An aspartate sits beside a run of exposed leucines on the strands of this target, a NUDIX domain-containing protein, putting a negative charge at the rim of a greasy patch. The starting design is a 76-residue helical minibinder. All structures and changes in binding here are predictions, and none has been measured.

Target sequence: MNTRVQTRVSAYAVAVEDGQLLLARLSDASPVFTPGLWHLPGGGIDPGEQPVEALARELREETGLELVAARLLDARTYAVQRHGIDWNLTALFYAVDLKAGAPVVVETDGSTDAAVWIPLADLDDSLLSPAAADALRLLAPSP

Starting binder: SKYLKIKEEDLTPEELEFVKKVEAFFEKNLSKLEPQTQKVVEKLFDFSNSTQILSVIAYLIGQELGLNKEVKKIFN

Computed backbone of the complex, before any changes:
Amino acid sequence: MNTRVQTRVSAYAVAVEDGQLLLARLSDASPVFTPGLWHLPGGGIDPGEQPVEALARELREETGLELVAARLLDARTYAVQRHGIDWNLTALFYAVDLKAGAPVVVETDGSTDAAVWIPLADLDDSLLSPAAADALRLLAPSP
Amino acid sequence: SKYLKIKEEDLTPEELEFVKKVEAFFEKNLSKLEPQTQKVVEKLFDFSNSTQILSVIAYLIGQELGLNKEVKKIFN
Repeated sequence: MNTRVQTRVSAYAVAVEDGQLLLARLSDASPVFTPGLWHLPGGGIDPGEQPVEALARELREETGLELVAARLLDARTYAVQRHGIDWNLTALFYAVDLKAGAPVVVETDGSTDAAVWIPLADLDDSLLSPAAADALRLLAPSP
Repeated sequence: SKYLKIKEEDLTPEELEFVKKVEAFFEKNLSKLEPQTQKVVEKLFDFSNSTQILSVIAYLIGQELGLNKEVKKIFN
């Protein structure tokens, strides 16, 4: 049995403006999901940190944008193996309102190397992290 | 445990006390939560075999209802 099981609870932002989704491209420093995929802004909730606090912190680091409001949408789990580590990731999805501004990656040498608004119509599951693909499905009208 | 998929015999006394406090806090405040928050909290209980999930549940309830002081008592 593999003894390298890691658990993490993360908060992710689902920001939609003018038919575009805010996405963050994973760098080679990504610990969980494959580099080059488009992922949601967000990340792990630190000990003693509230989910919305983690969300605001990660948004600033990864996109330079300020969180105005957040509404809890859903939660999902993901089992991912990367670099010999089995991850059990729980993701909280928040619909967010952001202060106006152009996204800019603020962190250096972090897990995000680009932040952009991408039209929903241009997105394809093959370009997205599992969490981002699920977020896109949460946005779709469905019976 | 009413909500968790963890046997009580697998928990330390401290872990069991923490679980019971979080479950009581949820039950006390369940009807006050927005329906979507209630559904997410129920999912998180169903997902969880870790104390981090339980602390997240407490924070979600406390944030929505303005009960941060009660949440701090759970962590003591």

The binder's helix 2 lies along the target strand carrying that aspartate, Asp74, while helix 3 reaches from target Val9 to Pro51. Each round mutates the baseline, meaning the best binder so far.

Round 1 makes Gln36→Phe and Tyr59→Phe. Gln36 packs against target Leu73 and hydrogen-bonds to its backbone, while Tyr59 rests on target Glu49, Gln50 and Pro51. The predicted verdict is an equivalent binder, so the baseline stays. Phe36 keeps the packing without the hydrogen bond, and Phe59 and binder Phe75 both reach target Gly48. The added packing may offset the lost bond.

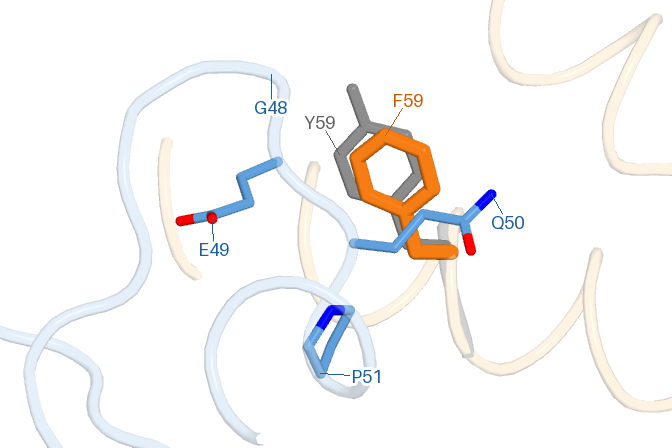
Tyr59→Phe beside target Gly48, Glu49, Gln50 and Pro51, with the old side chain gray, the new one orange and the target's residues blue. These views use one predicted model apiece and draw its polar contacts as dashes; the discussion ignores those that don't recur across predictions.

Round 2 pairs Thr37→Val with Leu60→Trp. Thr37 only grazes target Leu72, whereas Leu60 nestles against target Pro51 and Leu72. Against the baseline, the pair likely loses on binding by a wide margin. No reliable bound structure emerges. Valine is about threonine's size, so crowding by tryptophan is the more natural suspect.

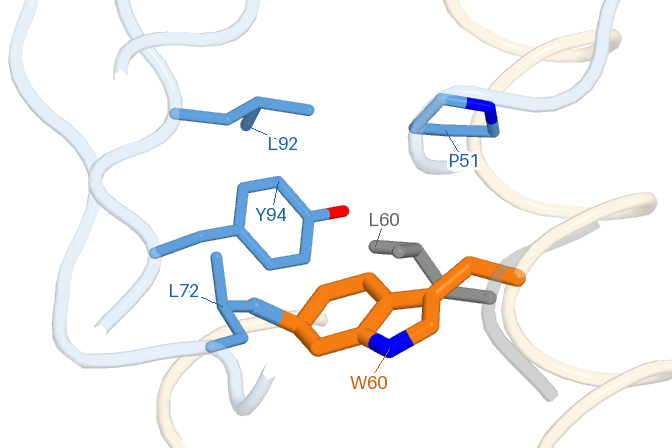
Leu60→Trp near target Pro51, Leu72, Leu92 and Tyr94.

Round 3 combines Thr37→Trp, Val56→Gly and Gln63→Trp. Val56 covers target Val9; Thr37 brushes target Leu72, and Gln63 target Gln50 and Val52. Incorporating these is predicted to reduce affinity sharply. The model cannot place the binder with confidence. Glycine removes a nonpolar contact and tends to destabilize helices, though either tryptophan could also be responsible.

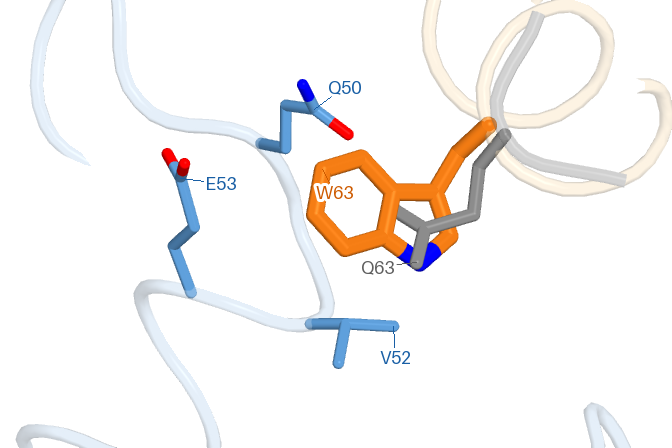
Gln63→Trp, overlaid on the baseline pose, near target Gln50, Val52 and Glu53.

Round 4 tries Lys43→Asn and Leu44→Asn. Lys43 forms a salt bridge with target Asp74, though it also sits near the like-charged target Arg76, and Leu44 leans on target Leu92. The computed binding outcome is a large loss. With no trustworthy pose, I can only infer that short, neutral, polar side chains replace neither the charge pair nor the greasy contact.

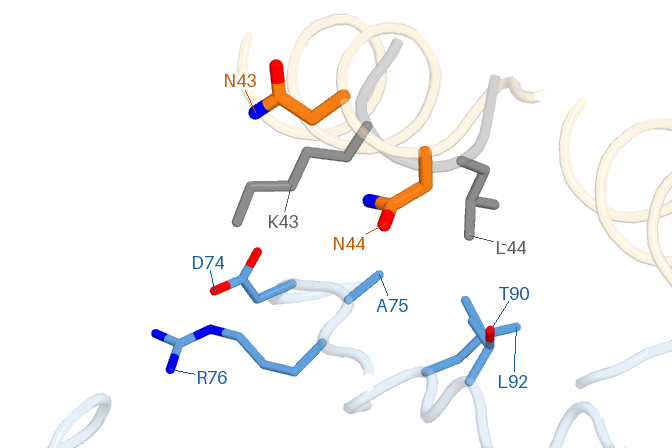
Leu44→Asn and Lys43→Asn, overlaid on the baseline pose, with target Asp74, Arg76 and Leu92.

Round 5 takes Gln36→Phe with Val40→Arg. Gln36 holds target Leu73, and Val40 sits against target Leu72 and Asp74. The predicted verdict is a badly impaired binder, with no dependable docking. Phe36 was tolerated in round 1, which points toward Arg40. Despite the nearby aspartate, a long charged side chain probably fits poorly in valine's space.

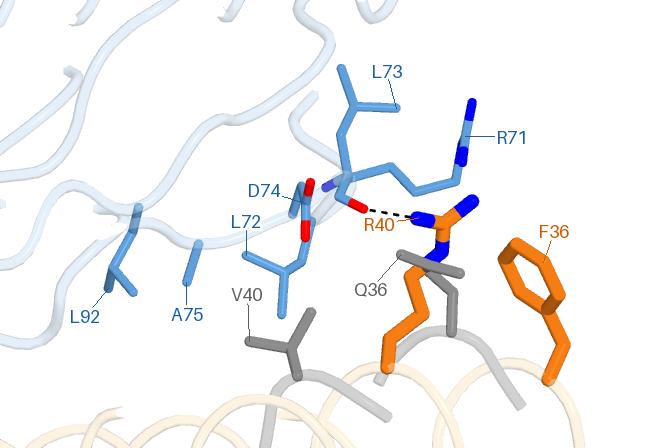
Val40→Arg and Gln36→Phe along target Leu72, Leu73 and Asp74.

Round 6 brings Gln36→Ile, Leu60→Trp and Gln63→Met. The original residues meet target Leu73, Pro51 and Leu72, and, faintly, Gln50 and Val52. Against the baseline, this variant likely loses heavily on binding. Its placement is uncertain. Trp60 is shared with round 2, strengthening the suspicion of crowding without isolating it.

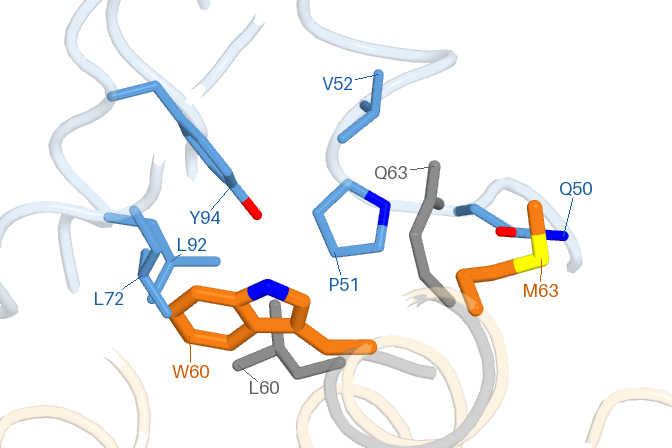
Leu60→Trp and Gln63→Met, overlaid on the baseline pose, near target Gln50, Pro51, Val52 and Leu72.

Round 7 makes Lys43→Glu, Leu44→Gly and Phe47→Leu. Lys43 pairs with target Asp74, Leu44 touches target Leu92, and Phe47 spreads over target Ala75, Arg76, Thr77 and Thr90. Incorporating all three is expected to cut affinity severely. No convincing complex forms. Glutamate would face a like charge in Asp74, and the other two mutations shrink the nonpolar face, so any of them could contribute.

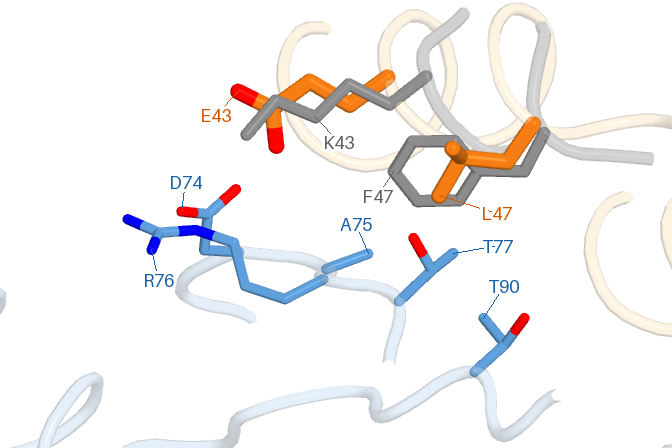
Phe47→Leu and Lys43→Glu, overlaid on the baseline pose, with target Asp74, Arg76, Thr77 and Thr90.

Round 8 tests Leu44→Phe, at the contact with target Leu92, and Gln63→Arg, which lightly touches target Gln50 and Val52. The modelled binding outcome is a steep loss, without a credible pose. Position 44 may need leucine's size and shape as well as its greasiness, although Arg63 cannot be cleared.

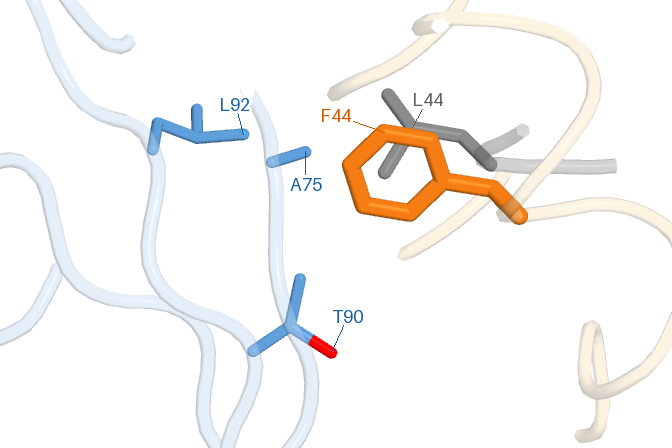
Leu44→Phe near target Ala75, Thr90 and Leu92.

Round 9 introduces Gln52→Phe and Ile53→Asn. Both old residues pack on target Val9; Gln52 also hydrogen-bonds to the backbone of target Ile45, and Ile53 touches target Thr90. The predicted verdict is a roughly equivalent binder, and the baseline stands. Phe52 lies on target Val9, Ile45 and Asp46, while Asn53 hardly makes contact. Binder Val40 gains target Ala75, but Gln36 loses its hydrogen bond and Tyr59 leaves target Pro51. The gains and losses seem to cancel.

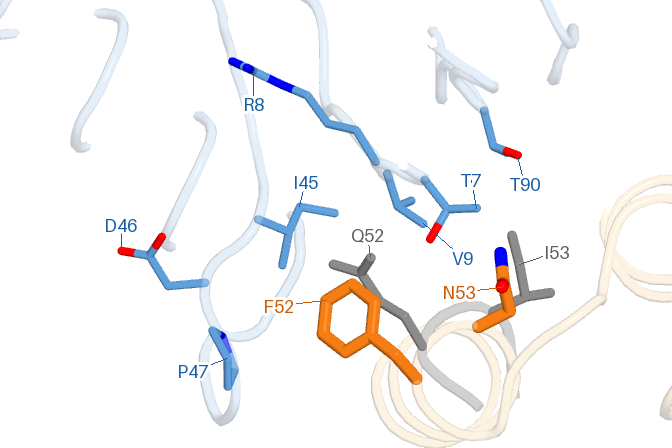
Gln52→Phe and Ile53→Asn near target Val9, Ile45, Asp46 and Thr90.

Round 10 combines Tyr3→Phe, Leu4→Ile and Asn68→Glu. The first two, in the N-terminal loop, have no lasting target contact, and Asn68 in helix 4 skims target Gln50. Against the baseline, the trio likely wins on binding, and it becomes the new baseline. None of the new side chains touches the target steadily, so their contacts don't explain the gain.

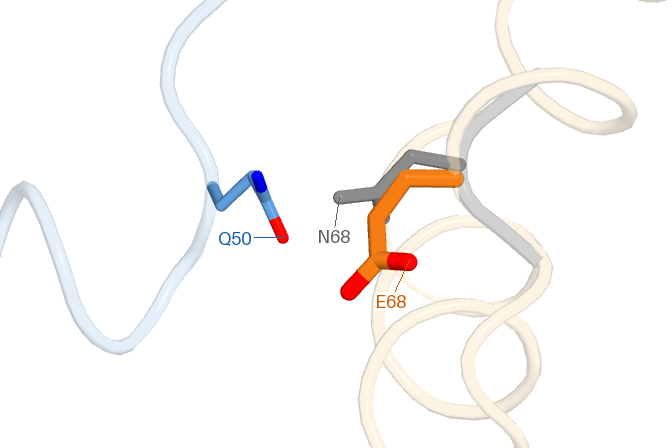
Asn68→Glu near target Gln50.

Round 11 makes Phe47→Pro, Leu60→Gln and Glu68→Arg. Phe47 covers target Ala75 through Thr77 plus Thr90, Leu60 meets target Pro51 and Leu72, and Glu68 is free of the target. Incorporating these is predicted to reduce affinity greatly. Pro47 loses contact, and binder Gln36 lets go of target Leu73. Gln60 keeps target Leu72 and hydrogen-bonds to Tyr94, while Arg68 grazes target Gln50 and Glu53. The new bond probably cannot repay losing an aromatic ring and putting proline in a helix.

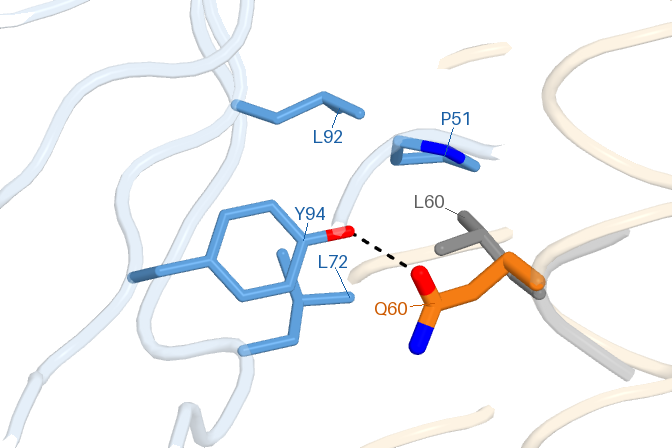
Leu60→Gln among target Pro51, Leu72, Leu92 and Tyr94.

Round 12 tries Lys43→Glu, Ile53→Met and Leu60→His. Lys43 bridges to target Asp74, Ile53 now only brushes target Val9 and Thr90, and Leu60 rests on target Pro51 and Leu72. The computed binding outcome is a major loss, with the binder's position unresolved. Charge reversal beside Asp74 and a polar ring against Leu72 are both plausible causes.

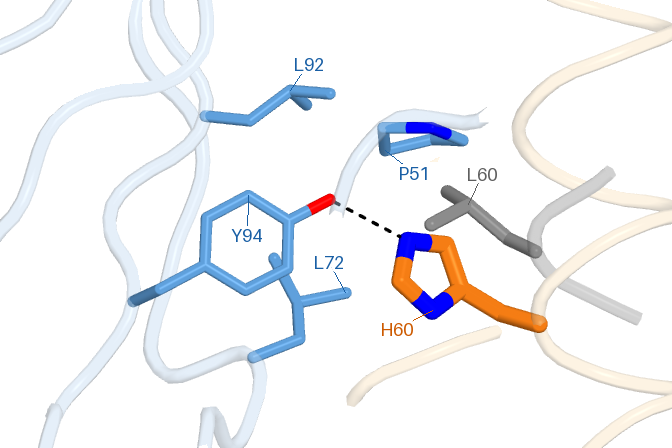
Leu60→His near target Pro51, Leu72, Leu92 and Tyr94.

Round 13 pairs Phe47→Met with Glu68→Arg. Phe47 spans target Ala75, Arg76, Thr77 and Thr90, while Glu68 has no steady partner. The predicted verdict is an impaired binder. Met47 keeps all but Thr90, and Arg68 skims target Gln50. Binder Gln36 and Tyr59 also lose packing on target Leu73 and Glu49, respectively. A flexible chain may cover this surface less well than a flat ring, but Arg68 could share the blame.

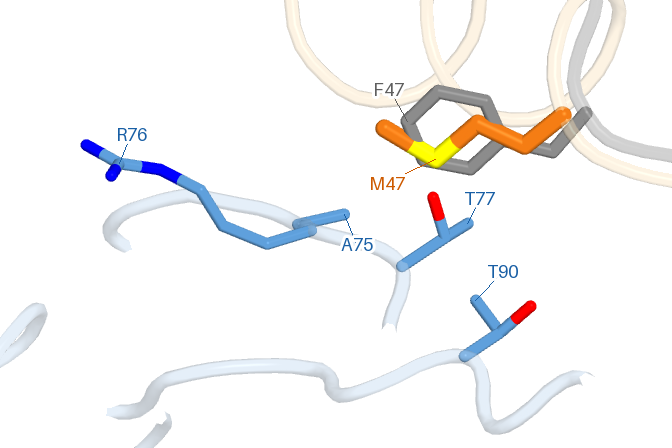
Phe47→Met over target Ala75, Arg76, Thr77 and Thr90.

Round 14 makes Leu44→Gly and Ile53→Arg. Leu44 sits on target Ala75 and Leu92, and Ile53 lightly meets target Val9 and Thr90. Against the baseline, this pair likely loses badly on binding. No well-defined complex results. Glycine would leave a gap in the nonpolar face, and arginine would bring a charge next to Val9.

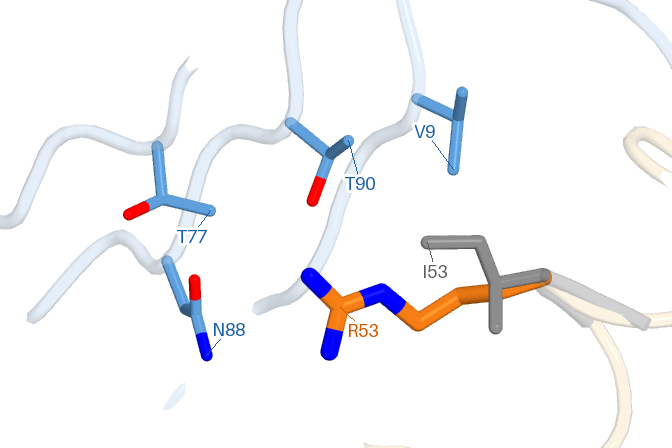
Ile53→Arg, overlaid on the baseline pose, near target Val9, Thr77, Asn88 and Thr90.

Round 15 brings Gln36→Ile, Thr37→Met and Tyr59→His. Gln36 grips target Leu73 and Thr37 grazes target Leu72. Tyr59 lies on target Glu49 through Pro51, now with a hydrogen bond to the Gly48 backbone. Incorporating these is expected to reduce affinity. Met37 packs against target Leu72, but Ile36 disengages and His59 retains only target Gln50 and Pro51. Losing backbone hydrogen bonds and packing together probably outweighs the methionine's contribution.

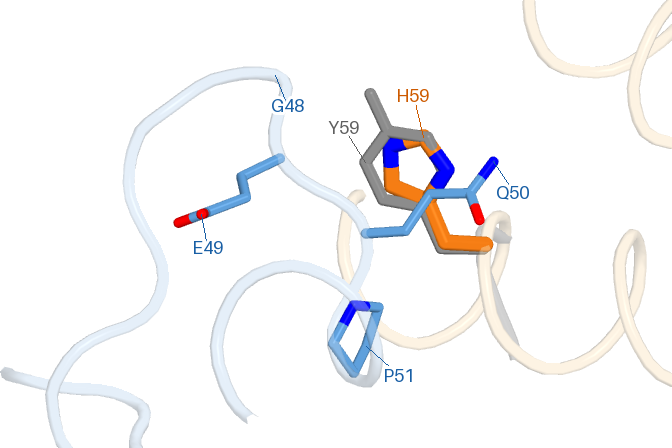
Tyr59→His beside target Gly48, Glu49, Gln50 and Pro51.

Round 16 tests Lys39→Glu in helix 2 and Leu54→Tyr in helix 3, neither position being in steady contact with the target. The predicted binding outcome is a gain, and both mutations join the baseline. The new residues also stay off the target, but binder Phe3 now packs on target Thr77, Tyr78 and Ala79. The effect may be indirect, through settling the N-terminal loop, though neither mutation can be credited alone.

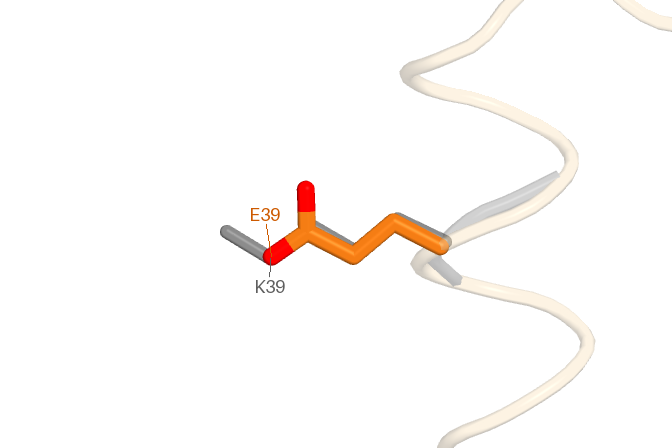
Lys39→Glu, with no target residue close enough to draw.

Round 17 makes Ser1→Asn, Phe3→Tyr and Thr37→Val. Ser1 touches target Ala79 and Val80 and hydrogen-bonds to the Gln81 backbone. Phe3 covers target Thr77 through Ala79, and Thr37 brushes target Leu72. The modelled verdict is an impaired binder. None of the replacements holds a contact; binder Ile4 also leaves target Val5, and binder Asn49 loses its hydrogen bond to target Thr90. The N-terminal loop appears to peel away, which would fit the loss.

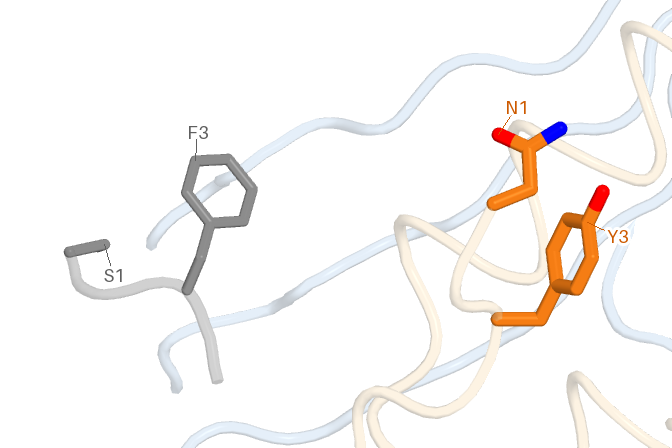
Phe3→Tyr and Ser1→Asn, with the old binder overlaid on the new pose and no target residue close enough to draw.

Round 18 combines Val40→Ala, Asn49→Met and Gln52→Val. Val40 meets target Leu72 and Asp74, Asn49 touches target Thr7 and hydrogen-bonds to Thr90, and Gln52 bonds to the backbone of target Val9 and Ile45. Against the baseline, this likely loses a great deal of binding. No firm pose is found. Alanine offers less packing, and neither methionine nor valine can make those side-chain hydrogen bonds.

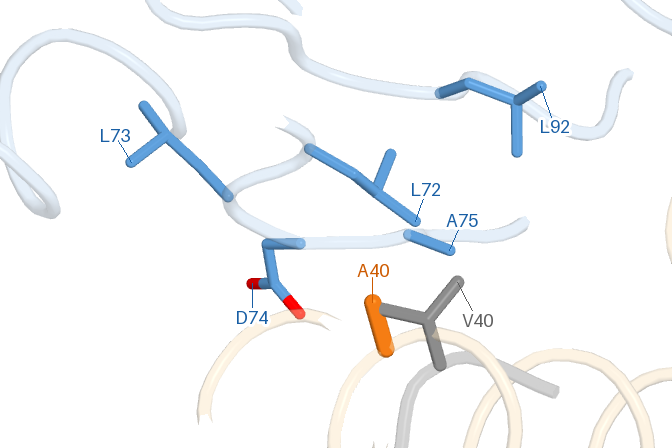
Val40→Ala near target Leu72, Asp74 and Leu92.

Round 19 pairs Ser50→Gln with Tyr59→Lys. Ser50 touches target Thr7, and Tyr59 lies on target Glu49 through Pro51 while bonding to the Gly48 backbone. Incorporating both is predicted to reduce affinity. Gln50 of the binder hydrogen-bonds to target Thr7, Lys59 bonds to the target's Glu49 backbone, and Leu60 gains target Leu92. However, binder Ile4 leaves target Val5, and Asn49 and Gln52 lose their bonds to target Thr90 and Ile45. The new contacts seem to come at the expense of established ones.

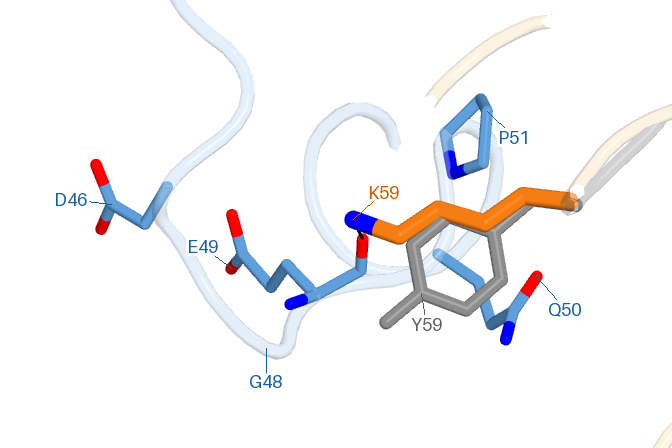
Tyr59→Lys near target Gly48, Glu49, Gln50 and Pro51.

The best design is the round 16 baseline, carrying Tyr3→Phe, Leu4→Ile, Lys39→Glu, Leu54→Tyr and Asn68→Glu. It is predicted to bind far better than the start, with a confidently modelled interface.

Final binder: SKFIKIKEEDLTPEELEFVKKVEAFFEKNLSKLEPQTQEVVEKLFDFSNSTQIYSVIAYLIGQELGLEKEVKKIFN

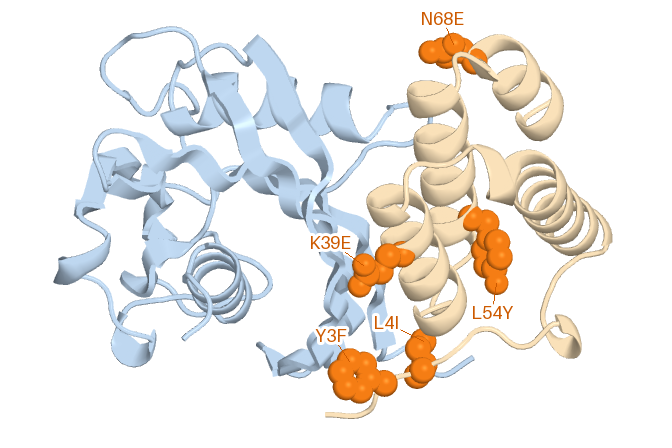
The final complex, with the target pale blue, the binder pale orange and the side chains that differ from the start as orange spheres.

The predictions favor a closely fitted nonpolar face against this target's strands, though grouped mutations leave individual preferences inferred. That means binder Val40 and Leu60 on target Leu72, Leu44 on target Ala75 and Leu92, Val56 on target Val9, and an aromatic ring at 47 over target Ala75 through Thr77 and Thr90.

Around that face, they favor a positive charge at binder 43 opposite target Asp74, and amides at 36, 49 and 52 to hydrogen-bond with the target's backbone and Thr90. Position 59 suits tyrosine or phenylalanine against target Glu49 through Pro51, and phenylalanine at 36 or 52 also appears in variants that tie. The N-terminal loop extends the interface, with Ser1 and Phe3 along target Thr77 through Gln81, Ile4 on target Val5, and the backbone of Lys2 and Ile4 bonding to target Asn88.

The changes to avoid, going by these predictions, are glycine or proline in the contact helices, a negative charge at 43, bulkier, smaller or polar replacements in the nonpolar face, and mutations that detach the N-terminal loop.